# Substitutions in an antibody against a plant glutaredoxin domain

A site that mixes greasy side chains, positive charges and exposed backbone asks a binder to cover nonpolar surface without stranding polar groups. This antibody Fv faced that problem on a glutaredoxin domain-containing protein from Pentapetalae. All structures and binding effects were predicted computationally, not measured.

Target sequence: MDLITSMVAERPVVIFSKSTCCLSHSMTTLIRSFGANPTIYELDEMTNGQPIESALLQMGCQPSVPAVFIGQKFIGGSKRVMSLHLRNELVPLLINARAIWI

Starting design: VH: EVKLQQSGAELVKPGASVKLSCTASGFSLTNSLTHWVKQRPGQGLEWIGRILMGVLYIKYDPKFQGKATITVDMYSNIAYLRLTSLTSEDTAVYYCGRMGNPDKTSLWGAGTTVTVSS VL: DIELTQSPSSVPVTLGESVSISCRSSTSLVNSYGNTFLYWFLQRPGQSPQLLIYYVSKRLSGVSDRFSGSGSGTDFTLRISRVEAGDFGVYYCLQYLDDLITFGSGTKLEIK

Backbone model:
Amino acid sequence: MDLITSMVAERPVVIFSKSTCCLSHSMTTLIRSFGANPTIYELDEMTNGQPIESALLQMGCQPSVPAVFIGQKFIGGSKRVMSLHLRNELVPLLINARAIWI
Amino acid sequence: EVKLQQSGAELVKPGASVKLSCTASGFSLTNSLTHWVKQRPGQGLEWIGRILMGVLYIKYDPKFQGKATITVDMYSNIAYLRLTSLTSEDTAVYYCGRMGNPDKTSLWGAGTTVTVSS
Amino acid sequence: DIELTQSPSSVPVTLGESVSISCRSSTSLVNSYGNTFLYWFLQRPGQSPQLLIYYVSKRLSGVSDRFSGSGSGTDFTLRISRVEAGDFGVYYCLQYLDDLITFGSGTKLEIK
Repeated sequence: MDLITSMVAERPVVIFSKSTCCLSHSMTTLIRSFGANPTIYELDEMTNGQPIESALLQMGCQPSVPAVFIGQKFIGGSKRVMSLHLRNELVPLLINARAIWI
Repeated sequence: EVKLQQSGAELVKPGASVKLSCTASGFSLTNSLTHWVKQRPGQGLEWIGRILMGVLYIKYDPKFQGKATITVDMYSNIAYLRLTSLTSEDTAVYYCGRMGNPDKTSLWGAGTTVTVSS
Repeated sequence: DIELTQSPSSVPVTLGESVSISCRSSTSLVNSYGNTFLYWFLQRPGQSPQLLIYYVSKRLSGVSDRFSGSGSGTDFTLRISRVEAGDFGVYYCLQYLDDLITFGSGTKLEIK
């Protein structure tokens, strides 16, 4: 919990990912298509990736990746992000977090 | 060099429709929010709406819902503003623009004058 | 609807003087993230609007430090020090809240 908080601090968009996860890369591509520049943490390429993954699971993120944070708030995995996208709610979330310009 | 080039002046009759164009050069409209703004003679600026076409996002000010339609042709990199059921209240200059970017000044077209003659 | 009321509506200014322009919102502009999206534009005669200040107080690159923005909540100010000939025109504040944008009523800066 404190580890996740520090990793998302001062970053408008953070995506926890794995280099082997196609769905995580699809989420990255989607967020970038809004004009955002997300910070990507590839957990399988990090020495402390296992503690981070355990923390995401404890937050209720299953599967553990992708996990998307906007404005330091946990938004959800791919299902939740796609739901917000289809409801046209991602643009205002990204603007409010200063992740994209008006 | 980046720029937005707007179409020429329009003289139209009440009740007609008009379609204004805004051509982007040096950047893609797909990844960039494009705004339309109205300015009646001697009056201030009014926001009409914006579009982010790459994700099919469009938002209008409620005042312009039903009056204005914003579209983008991604192949030609042209944004459009269609105005319907024109009245004298629609006589104005219409600007397209990209509001702000920390790396660059604001980017705006020179405006298109629409005159609705009764 | 959010209204942005600017005052004064017009102000004559002598070159080299300083001036302050007010923008007041009908409701707080602080969003759910604690961010405030208040912008200042200048429209010179016969020209398109151009952005000067974003996020209340941040100057866009290339904008003179003679321009400074301040304020919070409902009350915002643009200060212009040592007014130059290129500063004349109409100044607009602009807000973004709840996915909608509103321009202020405008303040015309003109030669005294």

Numbering runs sequentially along each chain. Antibody residues are marked heavy or light; all others belong to the target. Each trial modified the reference, the best design up to that point.

## Trial 1: heavy p.Pro102Leu + light p.Ser32Asn + light p.Tyr33Trp

Heavy Pro102 (CDR-H3) rested on Trp101. In CDR-L1, light Ser32 grazed Lys73, while light Tyr33 hydrogen-bonded to the Ile70 backbone and touched Gly71, Lys73, Asn96 and Ala97. Predicted affinity fell sharply. No reliable pose emerged, leaving the cause unresolved.

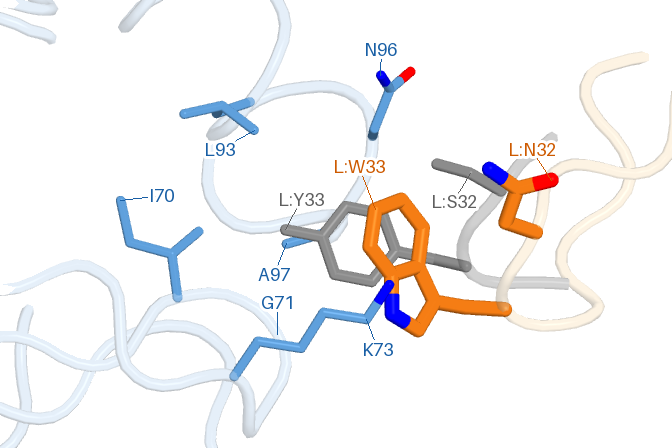
Light p.Tyr33Trp + p.Ser32Asn, overlaid on the earlier pose near Ile70, Lys73 and Asn96, with old side chains gray, new ones orange and target residues blue. The close-ups each come from a single predicted structure, whose polar contacts are dashed; the discussion ignores those that don't recur across predictions.

## Trial 2: light p.Ser32Glu

Light Ser32 only brushed Lys73. Introducing glutamate severely impaired predicted binding. The complex could not be modelled confidently, so no contacts explained the loss.

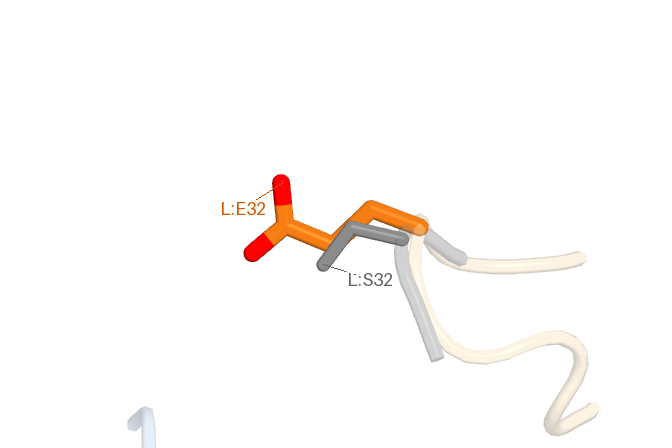
Light p.Ser32Glu, with no target residue near enough to draw.

## Trial 3: heavy p.Leu33Val + heavy p.Tyr57Val + light p.Ser32Gly

Heavy Leu33 (CDR-H1) touched Ile102, heavy Tyr57 (CDR-H2) touched Val91, and light Ser32 skimmed Lys73. Grafting on these smaller residues greatly loosened the modelled grip. The pose was uncertain, though lost hydrophobic coverage may have contributed.

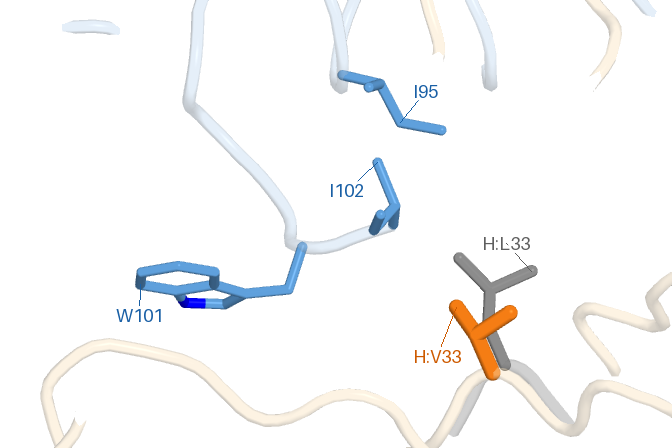
Heavy p.Leu33Val, overlaid on the earlier pose beside Ile95, Trp101 and Ile102.

## Trial 4: heavy p.Tyr57Ile + light p.Asn31Tyr

Heavy Tyr57 lay against Val91, and light Asn31 (CDR-L1) hydrogen-bonded to Asn96's backbone and side chain. Predicted affinity dropped steeply. Without a dependable pose, neither substitution could be singled out.

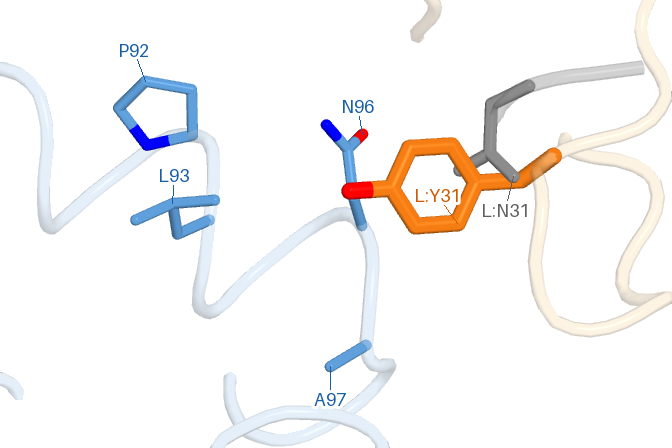
Light p.Asn31Tyr, overlaid on the earlier pose near Pro92, Leu93 and Asn96.

## Trial 5: light p.Tyr33Phe + light p.Phe37Asp

Light Tyr33 bonded to the Ile70 backbone, and light Phe37 (CDR-L1) leaned on Asn96 and Arg98. Together, the substitutions improved predicted binding and became the reference.

Light Phe33 gave up that hydrogen bond but packed against Ile70, Gly71, Lys73, Leu93, Asn96 and Ala97. Light Asp37 formed a salt bridge with Arg98, while light Asn31 lost its bond to Asn96's side chain. Better nonpolar packing, charge pairing or both could explain the gain.

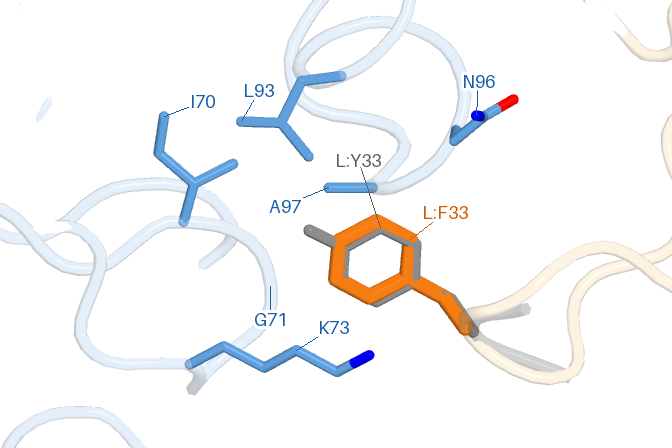
Light p.Tyr33Phe among Ile70, Gly71, Lys73, Leu93, Asn96 and Ala97.

## Trial 6: heavy p.Asn31Arg

Heavy Asn31 (CDR-H1) scarcely reached Ser33. Arginine left the modelled grip essentially unchanged and was not kept. It found no stable partner, probably remaining in solvent.

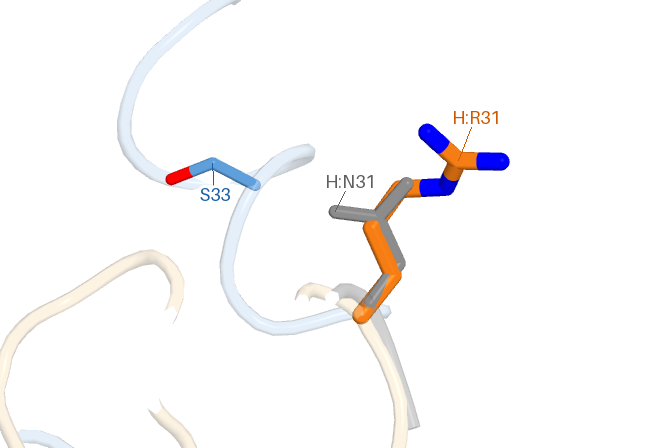
Heavy p.Asn31Arg near Ser33.

## Trial 7: heavy p.Leu52Trp + light p.Phe33Gln

Heavy Leu52 (CDR-H2) touched Phe34, and light Phe33 covered the patch around Ile70 and Leu93. Predicted affinity was greatly reduced. The pose shifted, heavy Trp52 met Val91, Ile95 and Ile100 instead, and light Gln33 retained only Gly71. Either the added bulk or the lost ring could have unseated the antibody.

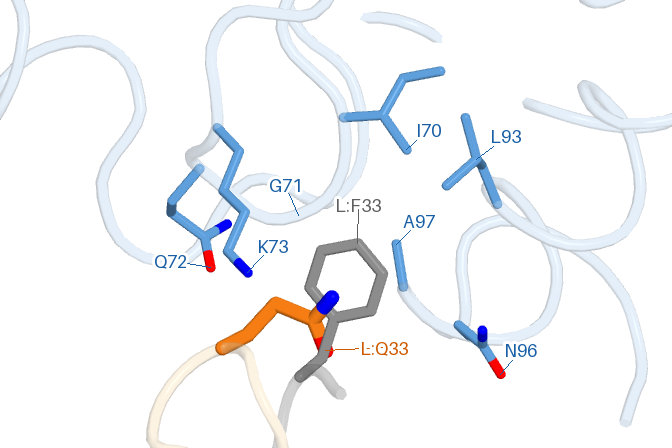
Light p.Phe33Gln near Ile70, Gly71, Lys73 and Leu93.

## Trial 8: light p.Phe33Ile

Light Phe33 spanned the patch from Ile70 to Ala97. Introducing isoleucine badly impaired predicted binding. It kept Gly71, Lys73, Asn96 and Ala97 but missed Ile70 and Leu93, suggesting that hydrophobicity was insufficient without the ring's reach.

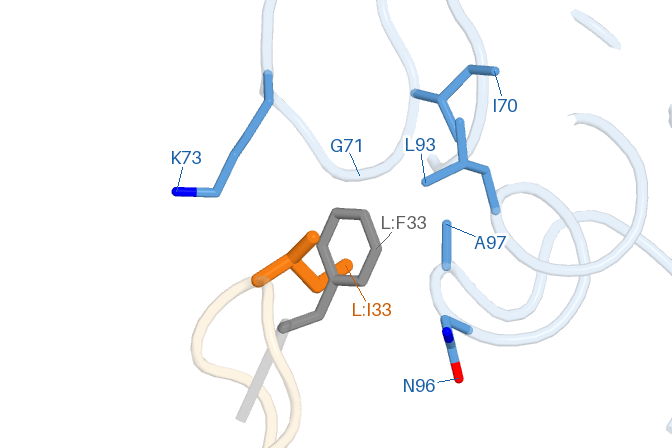
Light p.Phe33Ile near Ile70, Leu93 and Asn96.

## Trial 9: heavy p.Asn31Trp + light p.Tyr39Lys

Heavy Asn31 grazed Ser33, and light Tyr39 (CDR-L1) touched Ile102. The pair loosened the modelled grip. Heavy Trp31 packed on Ser33 and light Lys39 still reached Ile102, but the salt bridge to Arg98 disappeared. The lysine may have competed for light Asp37, although it was never tested alone.

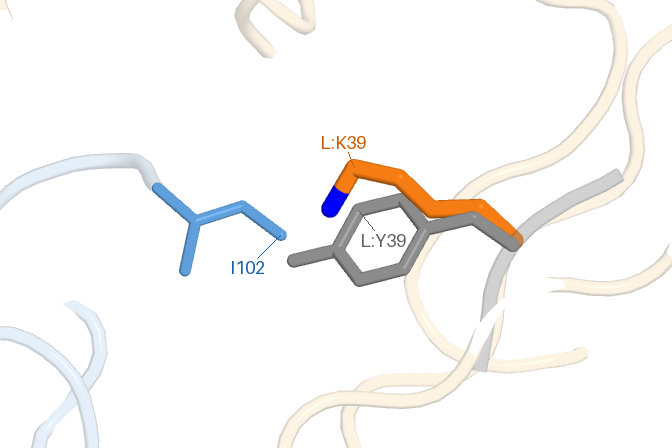
Light p.Tyr39Lys beside Ile102.

## Trial 10: heavy p.Asn31Arg + heavy p.Val55Thr + heavy p.Gly100Ser

Heavy Asn31 brushed Ser33, heavy Val55 (CDR-H2) touched Ser33 and Phe34, and heavy Gly100 (CDR-H3) skimmed Trp101. Predicted affinity improved, and all three were carried forward.

Heavy Arg31 now contacted Ser33 and Gly35, heavy Thr55 kept Phe34, and heavy Ser100 made a backbone-to-backbone hydrogen bond with Ile102. Heavy Leu52 gained Val91, while heavy Tyr57 gained Phe34 and a bond to the His85 backbone. Since arginine alone had been neutral, the benefit probably required at least one companion substitution.

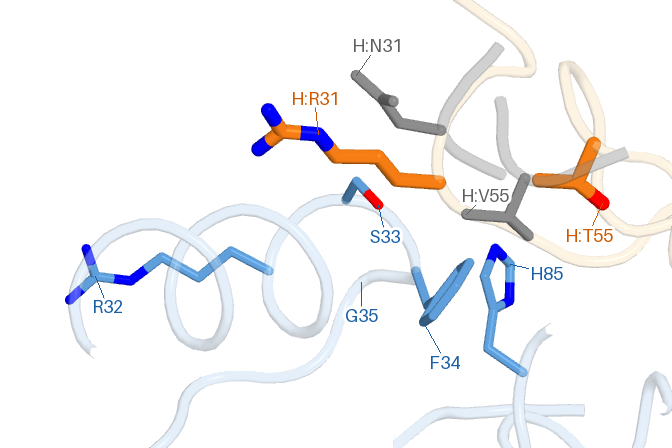
Heavy p.Asn31Arg + p.Val55Thr near Ser33, Phe34, Gly35 and His85.

## Trial 11: light p.Asn31His + light p.Asn35Trp + light p.Asp37Asn

Light Asn31 and light Asn35 (CDR-L1) both bonded to the Asn96 backbone, and light Asp37 paired with Arg98. These substitutions strongly impaired predicted binding. Light His31 merely packed on Asn96, and light Trp35 on Arg98. Light Asn37 hydrogen-bonded to Arg98 and the Ile95 backbone, apparently too little to replace the salt bridge and both lost bonds.

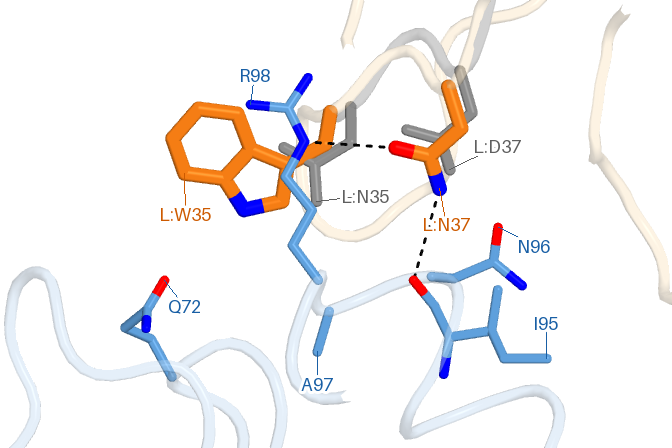
Light p.Asn35Trp + p.Asp37Asn near Ile95, Asn96 and Arg98.

## Trial 12: light p.Ser32Glu

By now, light Ser32 hydrogen-bonded through its backbone to Lys73. Grafting glutamate onto this reference tightened the modelled grip, and it was retained. It preserved that bond and added another to Asn96. The same substitution had been damaging in trial 2, so its value probably depended on how the intervening changes seated the loop.

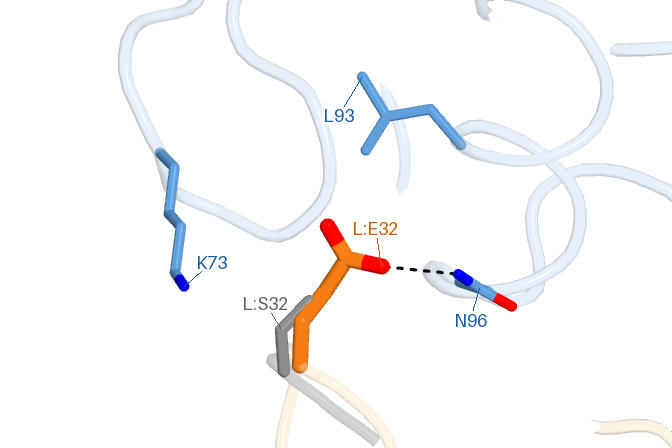
Light p.Ser32Glu near Lys73, Leu93 and Asn96.

## Trial 13: light p.Tyr96Pro

Light Tyr96 (CDR-L3) covered Ile95 and Ile102. Predicted affinity declined. Proline kept only Ile102, and heavy-chain contacts with Phe34, His85 and Val91 were lost, suggesting that the tyrosine helped position both chains.

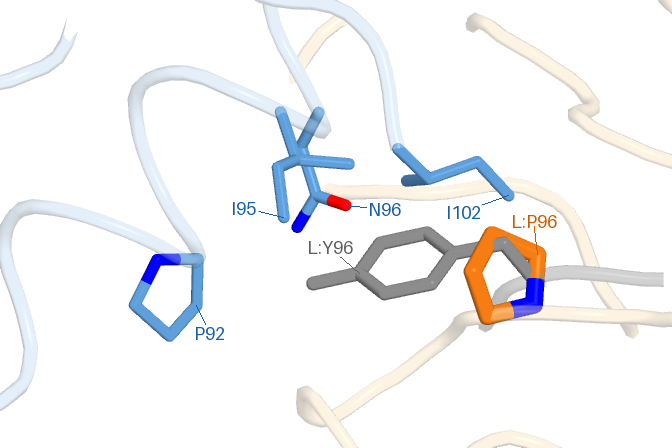
Light p.Tyr96Pro near Ile95 and Ile102.

## Trial 14: light p.Phe33Met

Light Phe33 touched Gly71 along with Ile70, Leu93 and their neighbors. Introducing methionine impaired predicted binding, though less than isoleucine had. It reached Ile70 and Leu93 but missed Gly71, and light Glu32 lost its bond to Asn96. A flexible chain seemingly replaced the flat ring only partly.

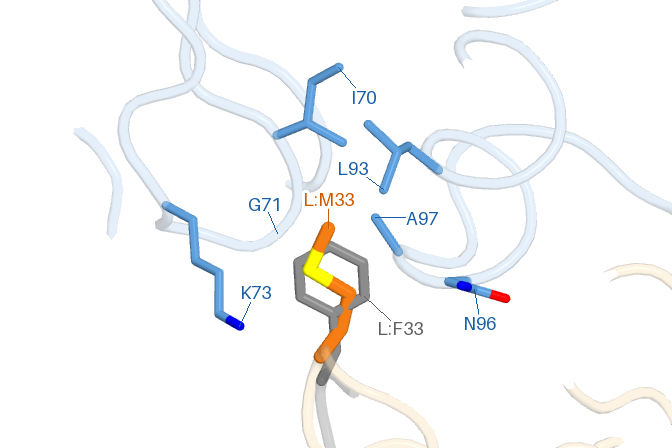
Light p.Phe33Met near Ile70, Gly71 and Leu93.

## Trial 15: heavy p.Leu52Phe + heavy p.Leu56Ser

Heavy Leu52 touched Phe34 and Val91, while neighboring heavy Leu56 had no persistent contact. The pair greatly loosened the modelled grip. Heavy Ser56 remained unengaged and heavy Phe52 added Ile100, but the pose shifted, pulling heavy Thr55 and heavy Tyr57 off Phe34. As in trial 7, aromatic bulk was a plausible but unisolated cause.

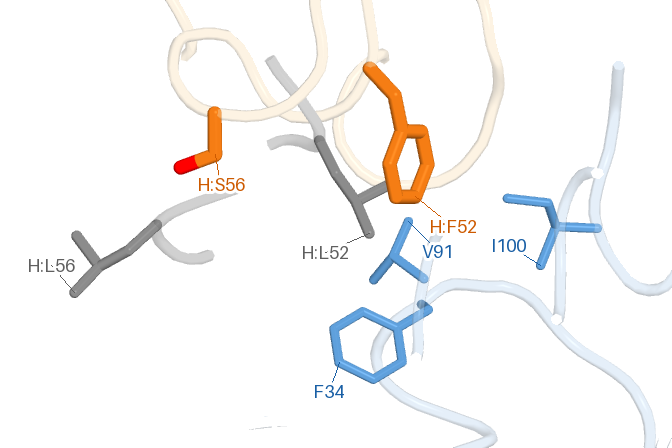
Heavy p.Leu52Phe + p.Leu56Ser near Phe34, Val91 and Ile100.

## Trial 16: light p.Asn35Leu

Light Asn35 bonded to the Asn96 backbone and touched Arg98. Predicted affinity was about the same, and the reference stood. Leucine kept only the Arg98 packing, so this hydrogen bond appeared individually dispensable.

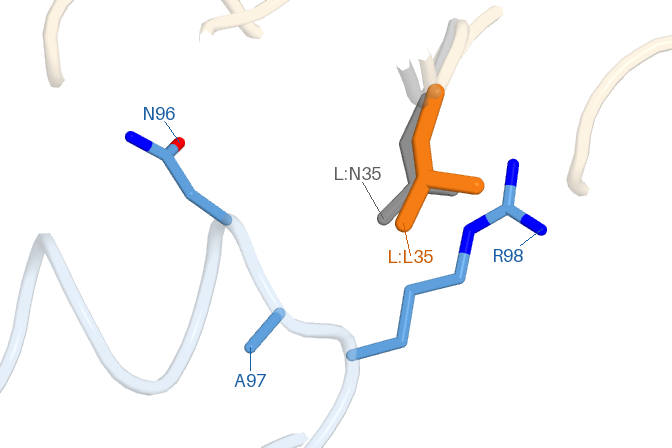
Light p.Asn35Leu near Asn96 and Arg98.

## Trial 17: light p.Tyr55Arg

Light Tyr55 (CDR-L2) lay against Arg98 and Trp101. Introducing arginine had little effect on predicted binding, and it was not adopted. Both contacts survived, but like charges came close, and heavy Met99 and heavy Ser100 lost backbone bonds to Ile102. The contacts did not explain this tolerance.

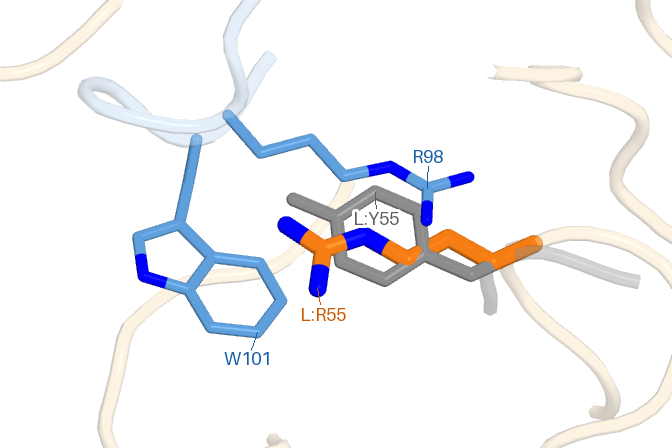
Light p.Tyr55Arg beside Arg98 and Trp101.

## The final design

The best design came from trial 12 and carried heavy p.Asn31Arg + p.Val55Thr + p.Gly100Ser and light p.Ser32Glu + p.Tyr33Phe + p.Phe37Asp. It was predicted to bind far better than the start, with a confidently modelled interface.

Final design: VH: EVKLQQSGAELVKPGASVKLSCTASGFSLTRSLTHWVKQRPGQGLEWIGRILMGTLYIKYDPKFQGKATITVDMYSNIAYLRLTSLTSEDTAVYYCGRMSNPDKTSLWGAGTTVTVSS VL: DIELTQSPSSVPVTLGESVSISCRSSTSLVNEFGNTDLYWFLQRPGQSPQLLIYYVSKRLSGVSDRFSGSGSGTDFTLRISRVEAGDFGVYYCLQYLDDLITFGSGTKLEIK

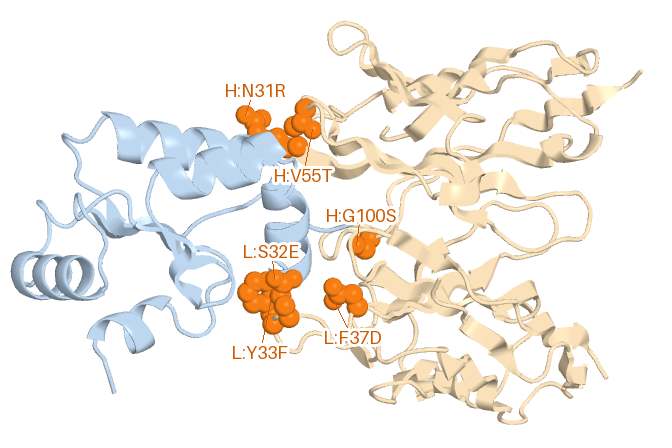
The final complex, with the target pale blue, the antibody pale orange and substituted side chains as orange spheres.

## What this target wants

The predictions favored phenylalanine at light 33, spanning Ile70, Gly71 and Leu93, accompanied by aspartate at light 37 facing Arg98. Around Asn96, they favored hydrogen-bonding partners: light Asn31 and, once the other retained substitutions were present, light Glu32.

The target's Ile95 and terminal Ile102 suited hydrophobic cover from light Tyr96 and heavy Leu33, with heavy Met99 and heavy Ser100 bonding to Ile102's backbone. Phe34 and Val91 suited moderately sized heavy Leu52 alongside aromatic heavy Tyr57. Heavy 31, light 35 and light 55 each tolerated a different side chain.

The models argued against aliphatic replacements at light 33 and proline at light 96. More tentatively, because other substitutions accompanied them, they disfavored aromatics at heavy 52 or light 31, smaller residues at heavy 57, lysine at light 39 and removing the charge at light 37.